This site on a cupin domain-containing protein from Halobacteria poses a mixed chemical problem. Its loops and strands set acidic side chains among histidines, prolines, small hydrophobic groups and a few basic residues, so an antibody has to cover nonpolar surface without leaving buried charges unpaired.

Target sequence: MSPSVVSLDDLDGDPHAAVFPGEEPKTVRLTLDAGESVPAHQHPGRTVVCHVLSGEVEMALGDDEVTVGAGEVARFDGGQDISPTAVEPSVALLVLAERPE

Starting antibody Fv: VH: QVQLPESGPRLVKPSETLSLTCSVSGESINAANRYWTWIRQHPGKGLEWIGNINAIDMIVYSPSLKTRLTISIDTSKNQFYLRLNSATAADTAVYYCARIIEWRSRDYGYIYFMDVWGQGTTVTVSS VL: DIVMTQSPLSLPVTPGEPASISCRSSQSLVDRNGNNRLDWYLQKPGQSPQLLIYLASNRFSGVPDRFSGSGSGTYFTLKISRVEAEDVGVYYCMQNNGYLVTFGQGTKVEIK

Co-folded model of the target and the binder:
């Protein structure tokens, strides 16, 4: 597999943009304005790793909630309802890893 | 150029699973900024959205159908699927697949609309 | 949770005359860019729906200029300046926030 380098600023799509379209590991740029939310959705069969690059994101995760700030990394199950809300303008990188089963 | 033919059994018995396939031709199902959508229309009624899936396996279901509903994607076959468990006569409808385009426009910002529809397939749930 | 309500549900028309259809949402459809996320679709008899208007007022490619959309917030209008026989069918308003989709009930436009 040849290395690929992608500039996140060049990607098409908001709030989600695929970084390596059609390829594993599934990698996504999430961009939200202050107060913007993504409605509840799921990533079945995936573990989600979320690295907030700038801003601050509140993650509703099923019945739980965690806040992830710039420079922080969260890991959570994709098989639950997920709804991020940006406290301030935010950019995050998500990796959707396949579950070992 | 892009076409979305629906296929699957036209008759389903009550309590069985309604299963449909949408075959995507004219582009890769993994194309960026696409959502693949199921919609149905009951006899003599309006359009009802069922759910979406995209290339990053983001899935959203209509709340009214969520407990019986599975939408999935097979990138190797360029197809996406609808499964609706425990079918009843109330699930009798014309089923459409559609493509939602997600587009950032310089003039309008973020655009999001259904630009391509399949021709529809009628499913009857009857004993 | 957004409810879309169309009026009227049935609209008999005479060719050459104007027609107007309204759509009301239970919540504001204004996005962060100030755009109204309201689309209009037409389903002609025996056909799949087709897009007419996106973002409340923009005609999709190939749509005749007799169709126009307007409105903001929670109230929107589709107008046909001079109805033609080919314009019969069911018109739907739709909101789409990128994930959840809600259609209005439809307005059946038919020749008197």

All structures, and the binding outcomes judged from them, were computed rather than measured. Numbering is sequential along each chain; binder residues are marked VH or VL, and unmarked residues are the target's.

At the start, CDR-H2 supplied most of the contacts, lying against H16, K26, V28, R46 and the loop from H41 to P44. Around it, VH Y110 met D14, VL Y99 rested on P39, and the framework residue VH K66 paired with D81. Each design was made from the best one so far, called the parent.

## Design 1: VH E102D

VH E102D was predicted to be a probable wash. The CDR-H3 glutamate had only grazed the target's D14 and P15, and the shorter aspartate grazed D14 alone. With the charge unchanged, there was apparently little to gain or lose. The parent was kept.

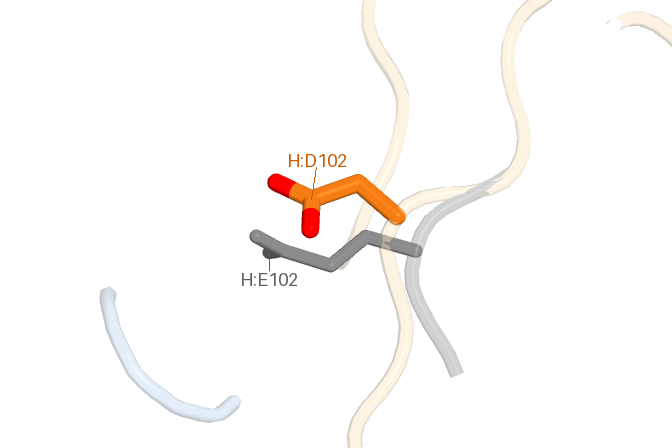
VH E102D, with the old binder laid onto the new pose, the old side chain gray and the new one orange; target residues, blue in close-ups, are too distant to appear. These views use one predicted model apiece and draw its polar contacts as dashes; the discussion ignores those that don't recur across predictions.

## Design 2: VH I56T + VH D57V + VH V60T + VL R32P

Modelling placed VH I56T + VH D57V + VH V60T + VL R32P below the parent. In CDR-H2, VH I56 had packed against H16 and V28, VH D57 had formed salt bridges with K26 and R46, and VH V60 had rested on H41. VL R32 in CDR-L1 had scarcely reached E36. No reliable pose emerged, so disruption of CDR-H2 is only a plausible explanation.

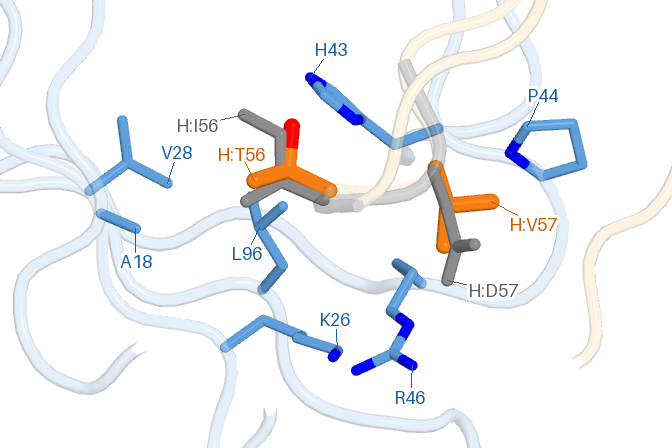
VH I56T + VH D57V, with target residues including K26, V28, H43 and R46.

## Design 3: VH N33H + VH E102S

With VH N33H + VH E102S, the modelled complex was likely no different from the parent's. The CDR-H1 histidine brushed D12 as well as G13, which the asparagine had already skimmed, while the serine had no steady partner. Marginal contacts were exchanged, and the parent stayed.

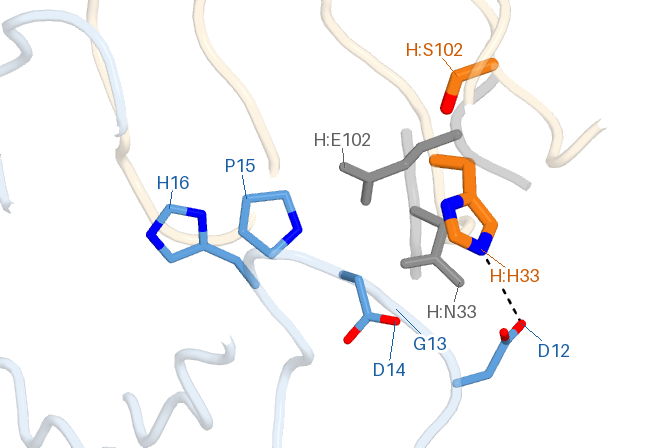
VH N33H + VH E102S beside the target's D12 to H16.

## Design 4: VH I56N + VL Y99Q

The predicted interface for VH I56N + VL Y99Q was likely worse than the parent's. Polar amides replaced the isoleucine on H16 and V28 and the CDR-L3 aromatic ring on P39. Both could have cost nonpolar packing, but the binder could not be placed with confidence and neither substitution was isolated.

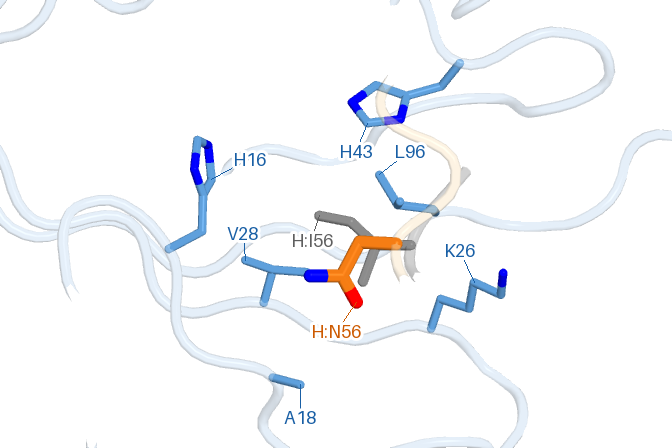
VH I56N, with target residues including H16, V28, H43 and L96.

## Design 5: VH D57Y

I read the prediction for VH D57Y as a non-event for binding. The aspartate's salt bridges with K26 and R46 gave way to tyrosine packing against K26 and a backbone hydrogen bond to H43, while VH A55 lost its backbone bond to K26. The new contacts may have offset the lost ones, suggesting that this position did not require a charge. The substitution was not retained.

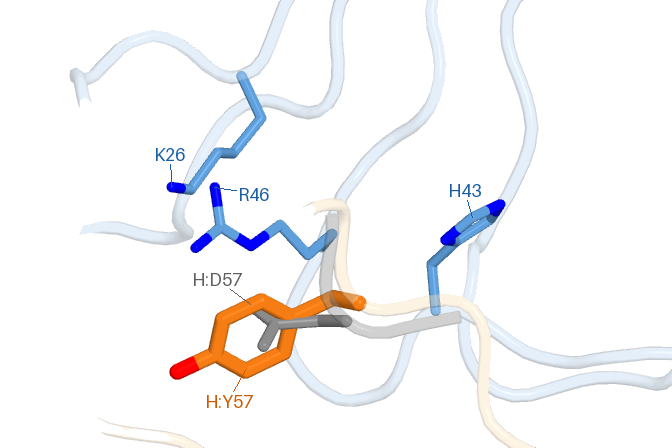
VH D57Y with the target's K26, H43 and R46.

## Design 6: VH A55P + VH V60S + VH R104A + VH Y110Q

Carrying VH A55P + VH V60S + VH R104A + VH Y110Q, the binder was expected to bind more weakly than the parent. Previously, the VH A55 backbone had bonded to K26 and VH V60 had lain against H41. In CDR-H3, VH Y110 had packed and hydrogen-bonded at D14, which VH R104 only grazed. Proline may have strained CDR-H2, or serine reduced its packing, but there was no dependable pose to settle the cause.

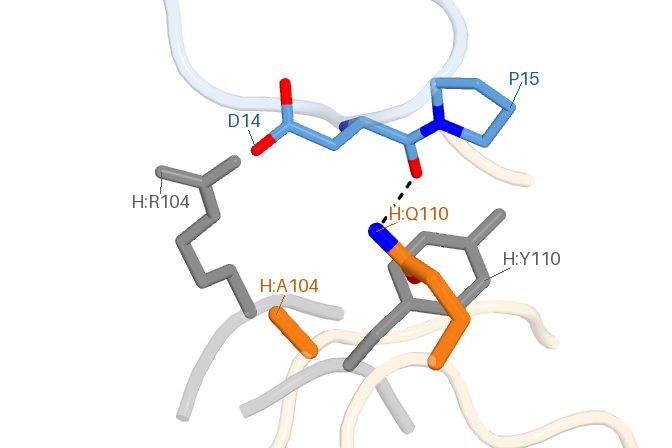
VH Y110Q + VH R104A with the target's D14 and P15.

## Design 7: VH E102S + VH W103Y

VH E102S + VH W103Y was a probable improvement in the predictions and became the parent. Neither new CDR-H3 side chain held a steady target contact, nor had the tryptophan, so the contacts do not explain the gain. Removing an acid near D14 might have eased repulsion, although the same serine brought no gain alongside VH N33H.

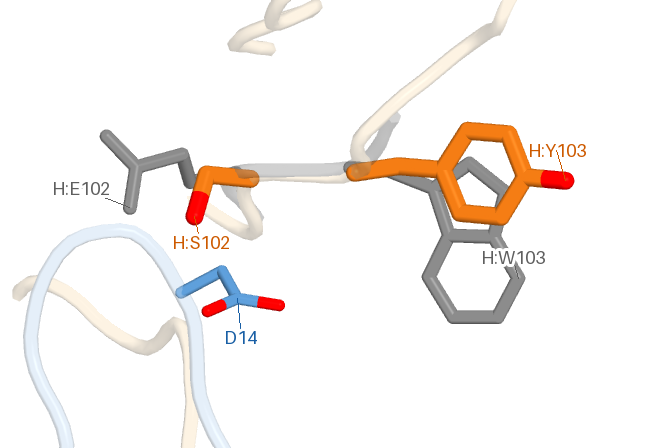
VH E102S + VH W103Y near the target's D14, with the old binder laid onto the new pose.

## Design 8: VH N30H + VH V60L

The calculations ranked VH N30H + VH V60L below the parent. The CDR-H1 histidine packed against P21 and G22, where asparagine had made only glancing contact with G22. Leucine, however, merely skimmed A40 and H41 in place of valine's packing on H41. A poorer fit there may have outweighed the added contact, though the two were not tested separately.

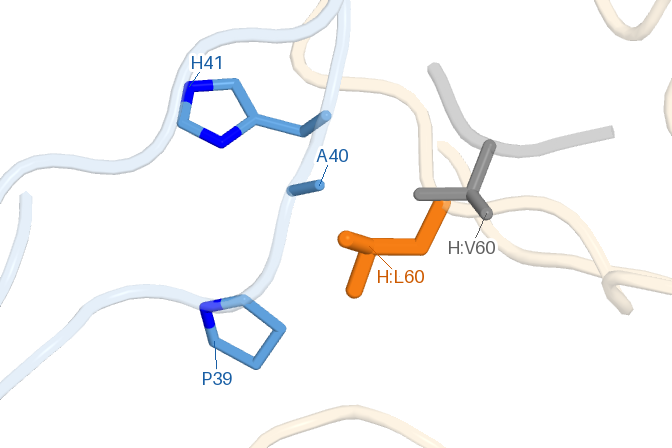
VH V60L with the target's P39, A40 and H41.

## Design 9: VL Y99F

The modelled complex bearing VL Y99F was likely tighter than the parent's, and the substitution was carried forward. Tyrosine had packed against P39, whereas phenylalanine also reached V38 and H41. Losing the hydroxyl probably let the ring settle onto this largely nonpolar patch without the cost of stripping water from a polar group.

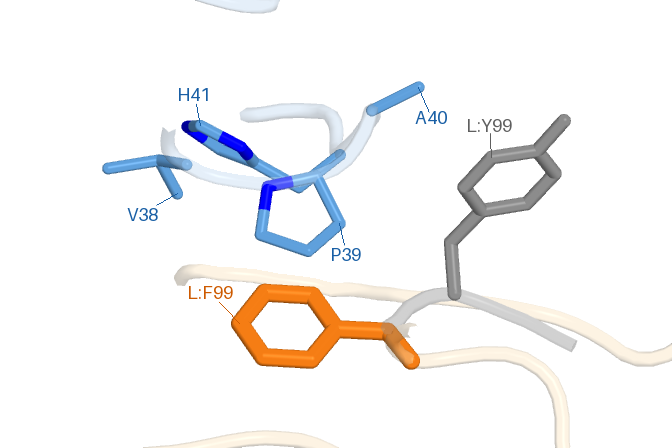
VL Y99F with the target's V38, P39, A40 and H41.

## Design 10: VH F113V

For VH F113V, the computed interface was likely equal to the parent's. Neither side chain at this CDR-H3 position steadily touched the target. A salt bridge that VH R104 had by then formed with D14 disappeared, with no evident net cost. The parent remained unchanged.

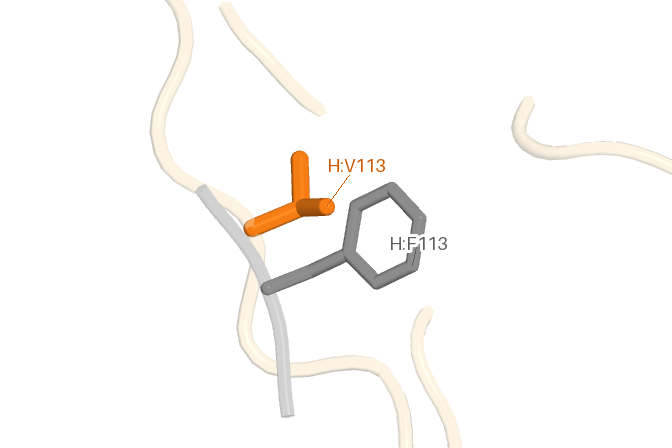
VH F113V, with no target residue close enough to be drawn.

## Design 11: VH N30F + VH A32L + VH I56K + VH D57S

As I see it, VH N30F + VH A32L + VH I56K + VH D57S was a large loss for predicted binding. The first two substitutions enlarged CDR-H1 residues that had rested on P21 and D12. The others put a charge where isoleucine had met H16 and V28, and removed the acid paired with R46. Lysine seems ill suited to a nonpolar contact near the target's K26, but no trustworthy pose was available to apportion blame.

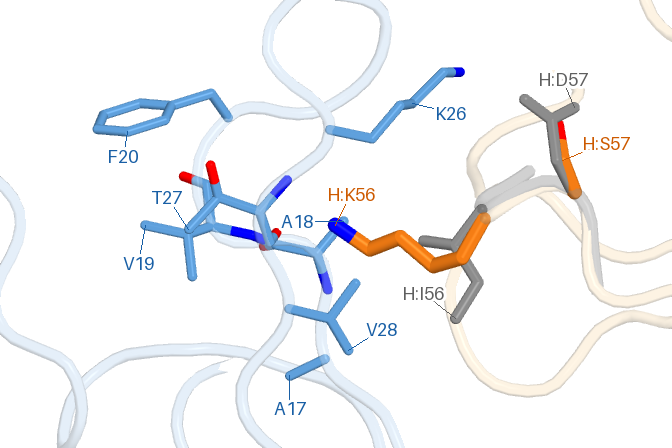
VH I56K + VH D57S laid onto the earlier design's pose, with target residues including A18, K26 and V28.

## Design 12: VH I56L

With VH I56L, the binder's predicted interaction was far weaker than the parent's. Leucine kept contact with V28 and reached A18, but lost isoleucine's packing on H16 and its backbone hydrogen bond to H43. Because these side chains are isomers, the result points to shape: branching next to the backbone may have seated CDR-H2 in a way that hydrophobicity alone could not.

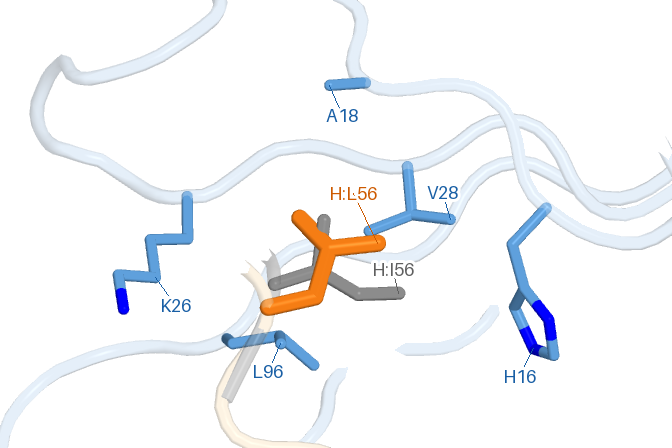
VH I56L with the target's H16, A18, K26, V28 and L96.

## Design 13: VH Y110V

The prediction for VH Y110V was a probable improvement, making it the new parent. Tyrosine had hydrogen-bonded to D14 and packed against D14 and P15. Valine kept only the P15 contact, while VL N97 gained packing on P39. The smaller side chain may have let neighbouring loops settle better, repaying the lost hydrogen bond.

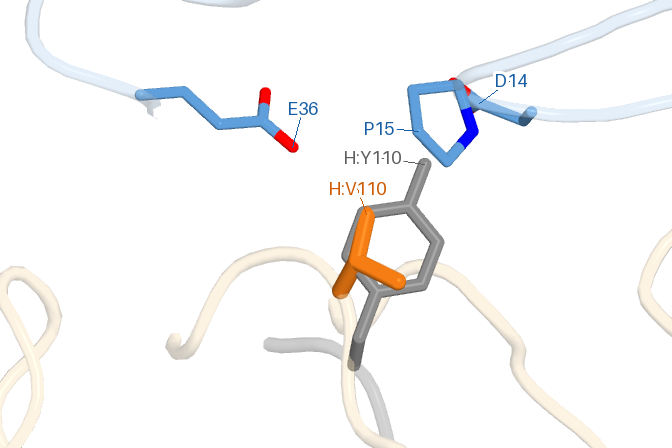
VH Y110V with the target's D14, P15 and E36.

## Design 14: VH A55S + VH R104E

Modelling put VH A55S + VH R104E far below the parent. Serine preserved the backbone bond to K26. The arginine, however, had by now been bridging D14, D33 and E36, and glutamate instead brought a like charge close to D14. Contacts from VH A32, VH N33 and VH V110 also went, and new salt bridges from VH K66 to D81 and VL R32 to D33 and E36 did not compensate. Charge reversal is the likelier cause, though it was not isolated.

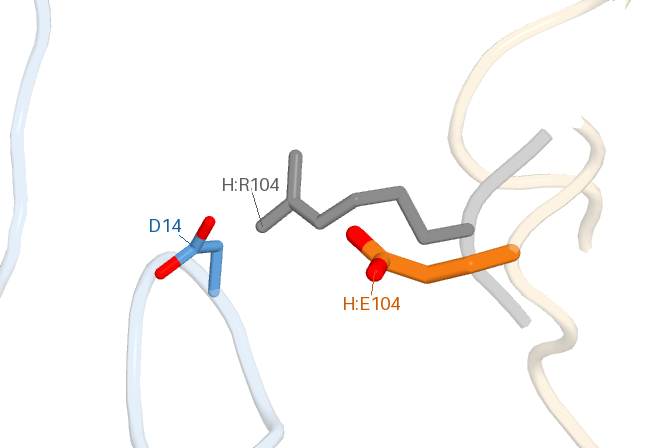
VH R104E near the target's D14, with the old binder laid onto the new pose.

## Design 15: VH S102R

The complex with VH S102R was predicted to be much looser than the parent's. Serine had hardly touched D14, while arginine packed against it, formed a salt bridge and bonded to its backbone. Yet VH R104 lost its bridges to D33 and E36, and VH N33 lost its bond to the D14 backbone. The second arginine may have competed with a better arrangement, which new pairings of VH K66 with D81 and VL R32 with D33 could not replace.

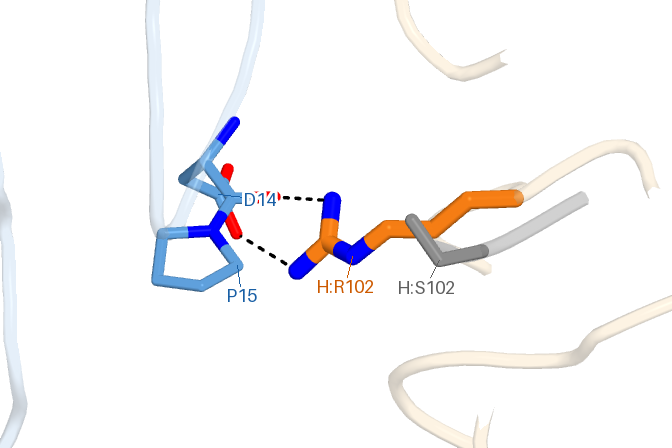
VH S102R with the target's D14 and P15.

## Design 16: VH N30D + VH I100H + VH F113V + VL F99M

The computed interface for VH N30D + VH I100H + VH F113V + VL F99M was likely better than the parent's, and all four were kept. Aspartate firmed up a faint contact with P21, methionine retained P39 but gave up V38, and neither CDR-H3 position held a steady target contact. VH A32 shifted from D12 onto H16, A17 and A18, while VH I56 left H16 and VH N33 lost its bond to D14. This reseating of CDR-H1 may explain the gain, but no single substitution can be credited.

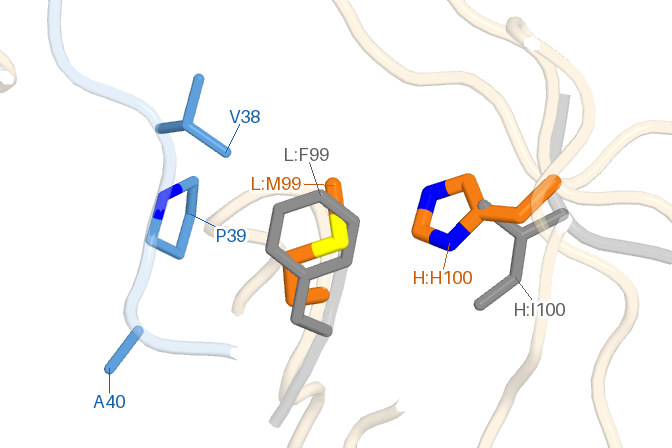
VL F99M + VH I100H with the target's V38, P39 and A40.

## Design 17: VH A32R + VH M58I + VH V60E + VH R104L

I took VH A32R + VH M58I + VH V60E + VH R104L to be a major loss for modelled binding. Charges replaced the alanine on H16 to A18 and the valine on H41, and isoleucine replaced the flexible methionine among H16, H41 and H43. Leucine could not reproduce arginine's salt bridges or its hydrogen bond to the T31 backbone. Any of these could have mattered, and the pose was too uncertain to distinguish them.

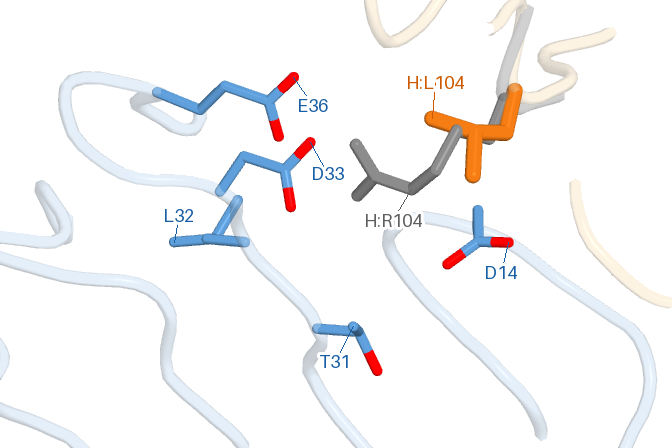
VH R104L laid onto the earlier design's pose, with the target's D14, T31, L32, D33 and E36.

## Design 18: VH Y35G

Bearing VH Y35G, the binder was expected to hold the target far more weakly than the parent. The CDR-H1 tyrosine had hydrogen-bonded to H16, whereas glycine made no lasting contact. VH D30 also lost P21, and VH A32 lost H16 and A17, suggesting that the tyrosine had supported the loop as well as bonding to the target.

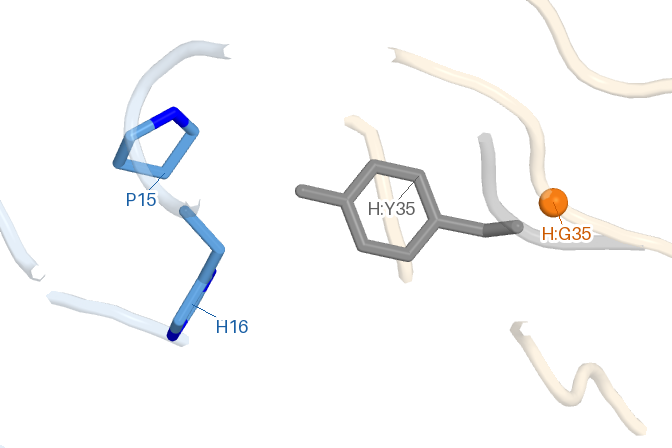
VH Y35G with the target's P15 and H16.

## The resulting binder

Design 16 was the best overall, with a confidently modelled interface and far better predicted binding than the start. It carried VH N30D + VH I100H + VH E102S + VH W103Y + VH Y110V + VH F113V + VL Y99M.

Final sequence: VH: QVQLPESGPRLVKPSETLSLTCSVSGESIDAANRYWTWIRQHPGKGLEWIGNINAIDMIVYSPSLKTRLTISIDTSKNQFYLRLNSATAADTAVYYCARHISYRSRDYGVIYVMDVWGQGTTVTVSS VL: DIVMTQSPLSLPVTPGEPASISCRSSQSLVDRNGNNRLDWYLQKPGQSPQLLIYLASNRFSGVPDRFSGSGSGTYFTLKISRVEAEDVGVYYCMQNNGMLVTFGQGTKVEIK

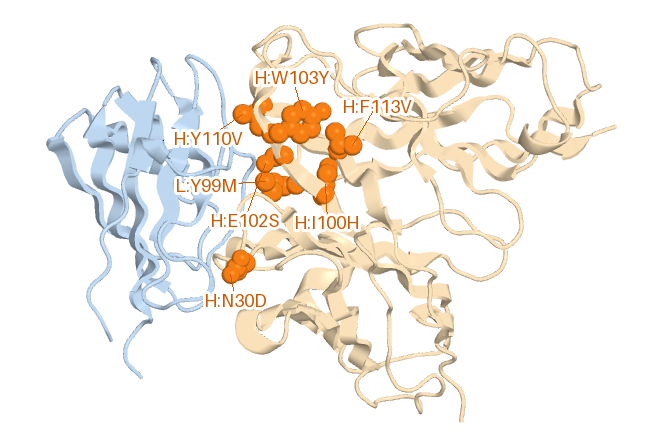
The whole final complex, with the target pale blue, the binder pale orange and side chains that differ from the start as orange spheres.

## What the predictions favored

The predictions favored a closely fitted, mostly nonpolar CDR-H2. VH I56 finished against V28, H43 and L96, and even leucine was a poor replacement. VH M58 and VH V60 covered the histidine patch, although they were only ever changed in combination, and VH I59 bonded backbone to backbone with Q42. VH D57 paired with K26 and R46, but tyrosine was tolerated there.

Around that core, the preferred arrangement had an arginine at VH 104 spanning D14, D33 and E36, serine at VH 102, and a compact valine at VH 110 on P15. In CDR-H1, tyrosine at VH 35 bonded to H16 and a small alanine at VH 32 lay along the same strand. VL 99 suited a nonpolar side chain on P39, with phenylalanine helping alone and methionine accepted in combination.

The modelled results argue against polar or reshaped side chains at VH 56, an acid at VH 104, a second arginine at VH 102, and glycine at VH 35. Extra salt bridges were no guarantee of better predicted binding when they came at the expense of those made by VH R104.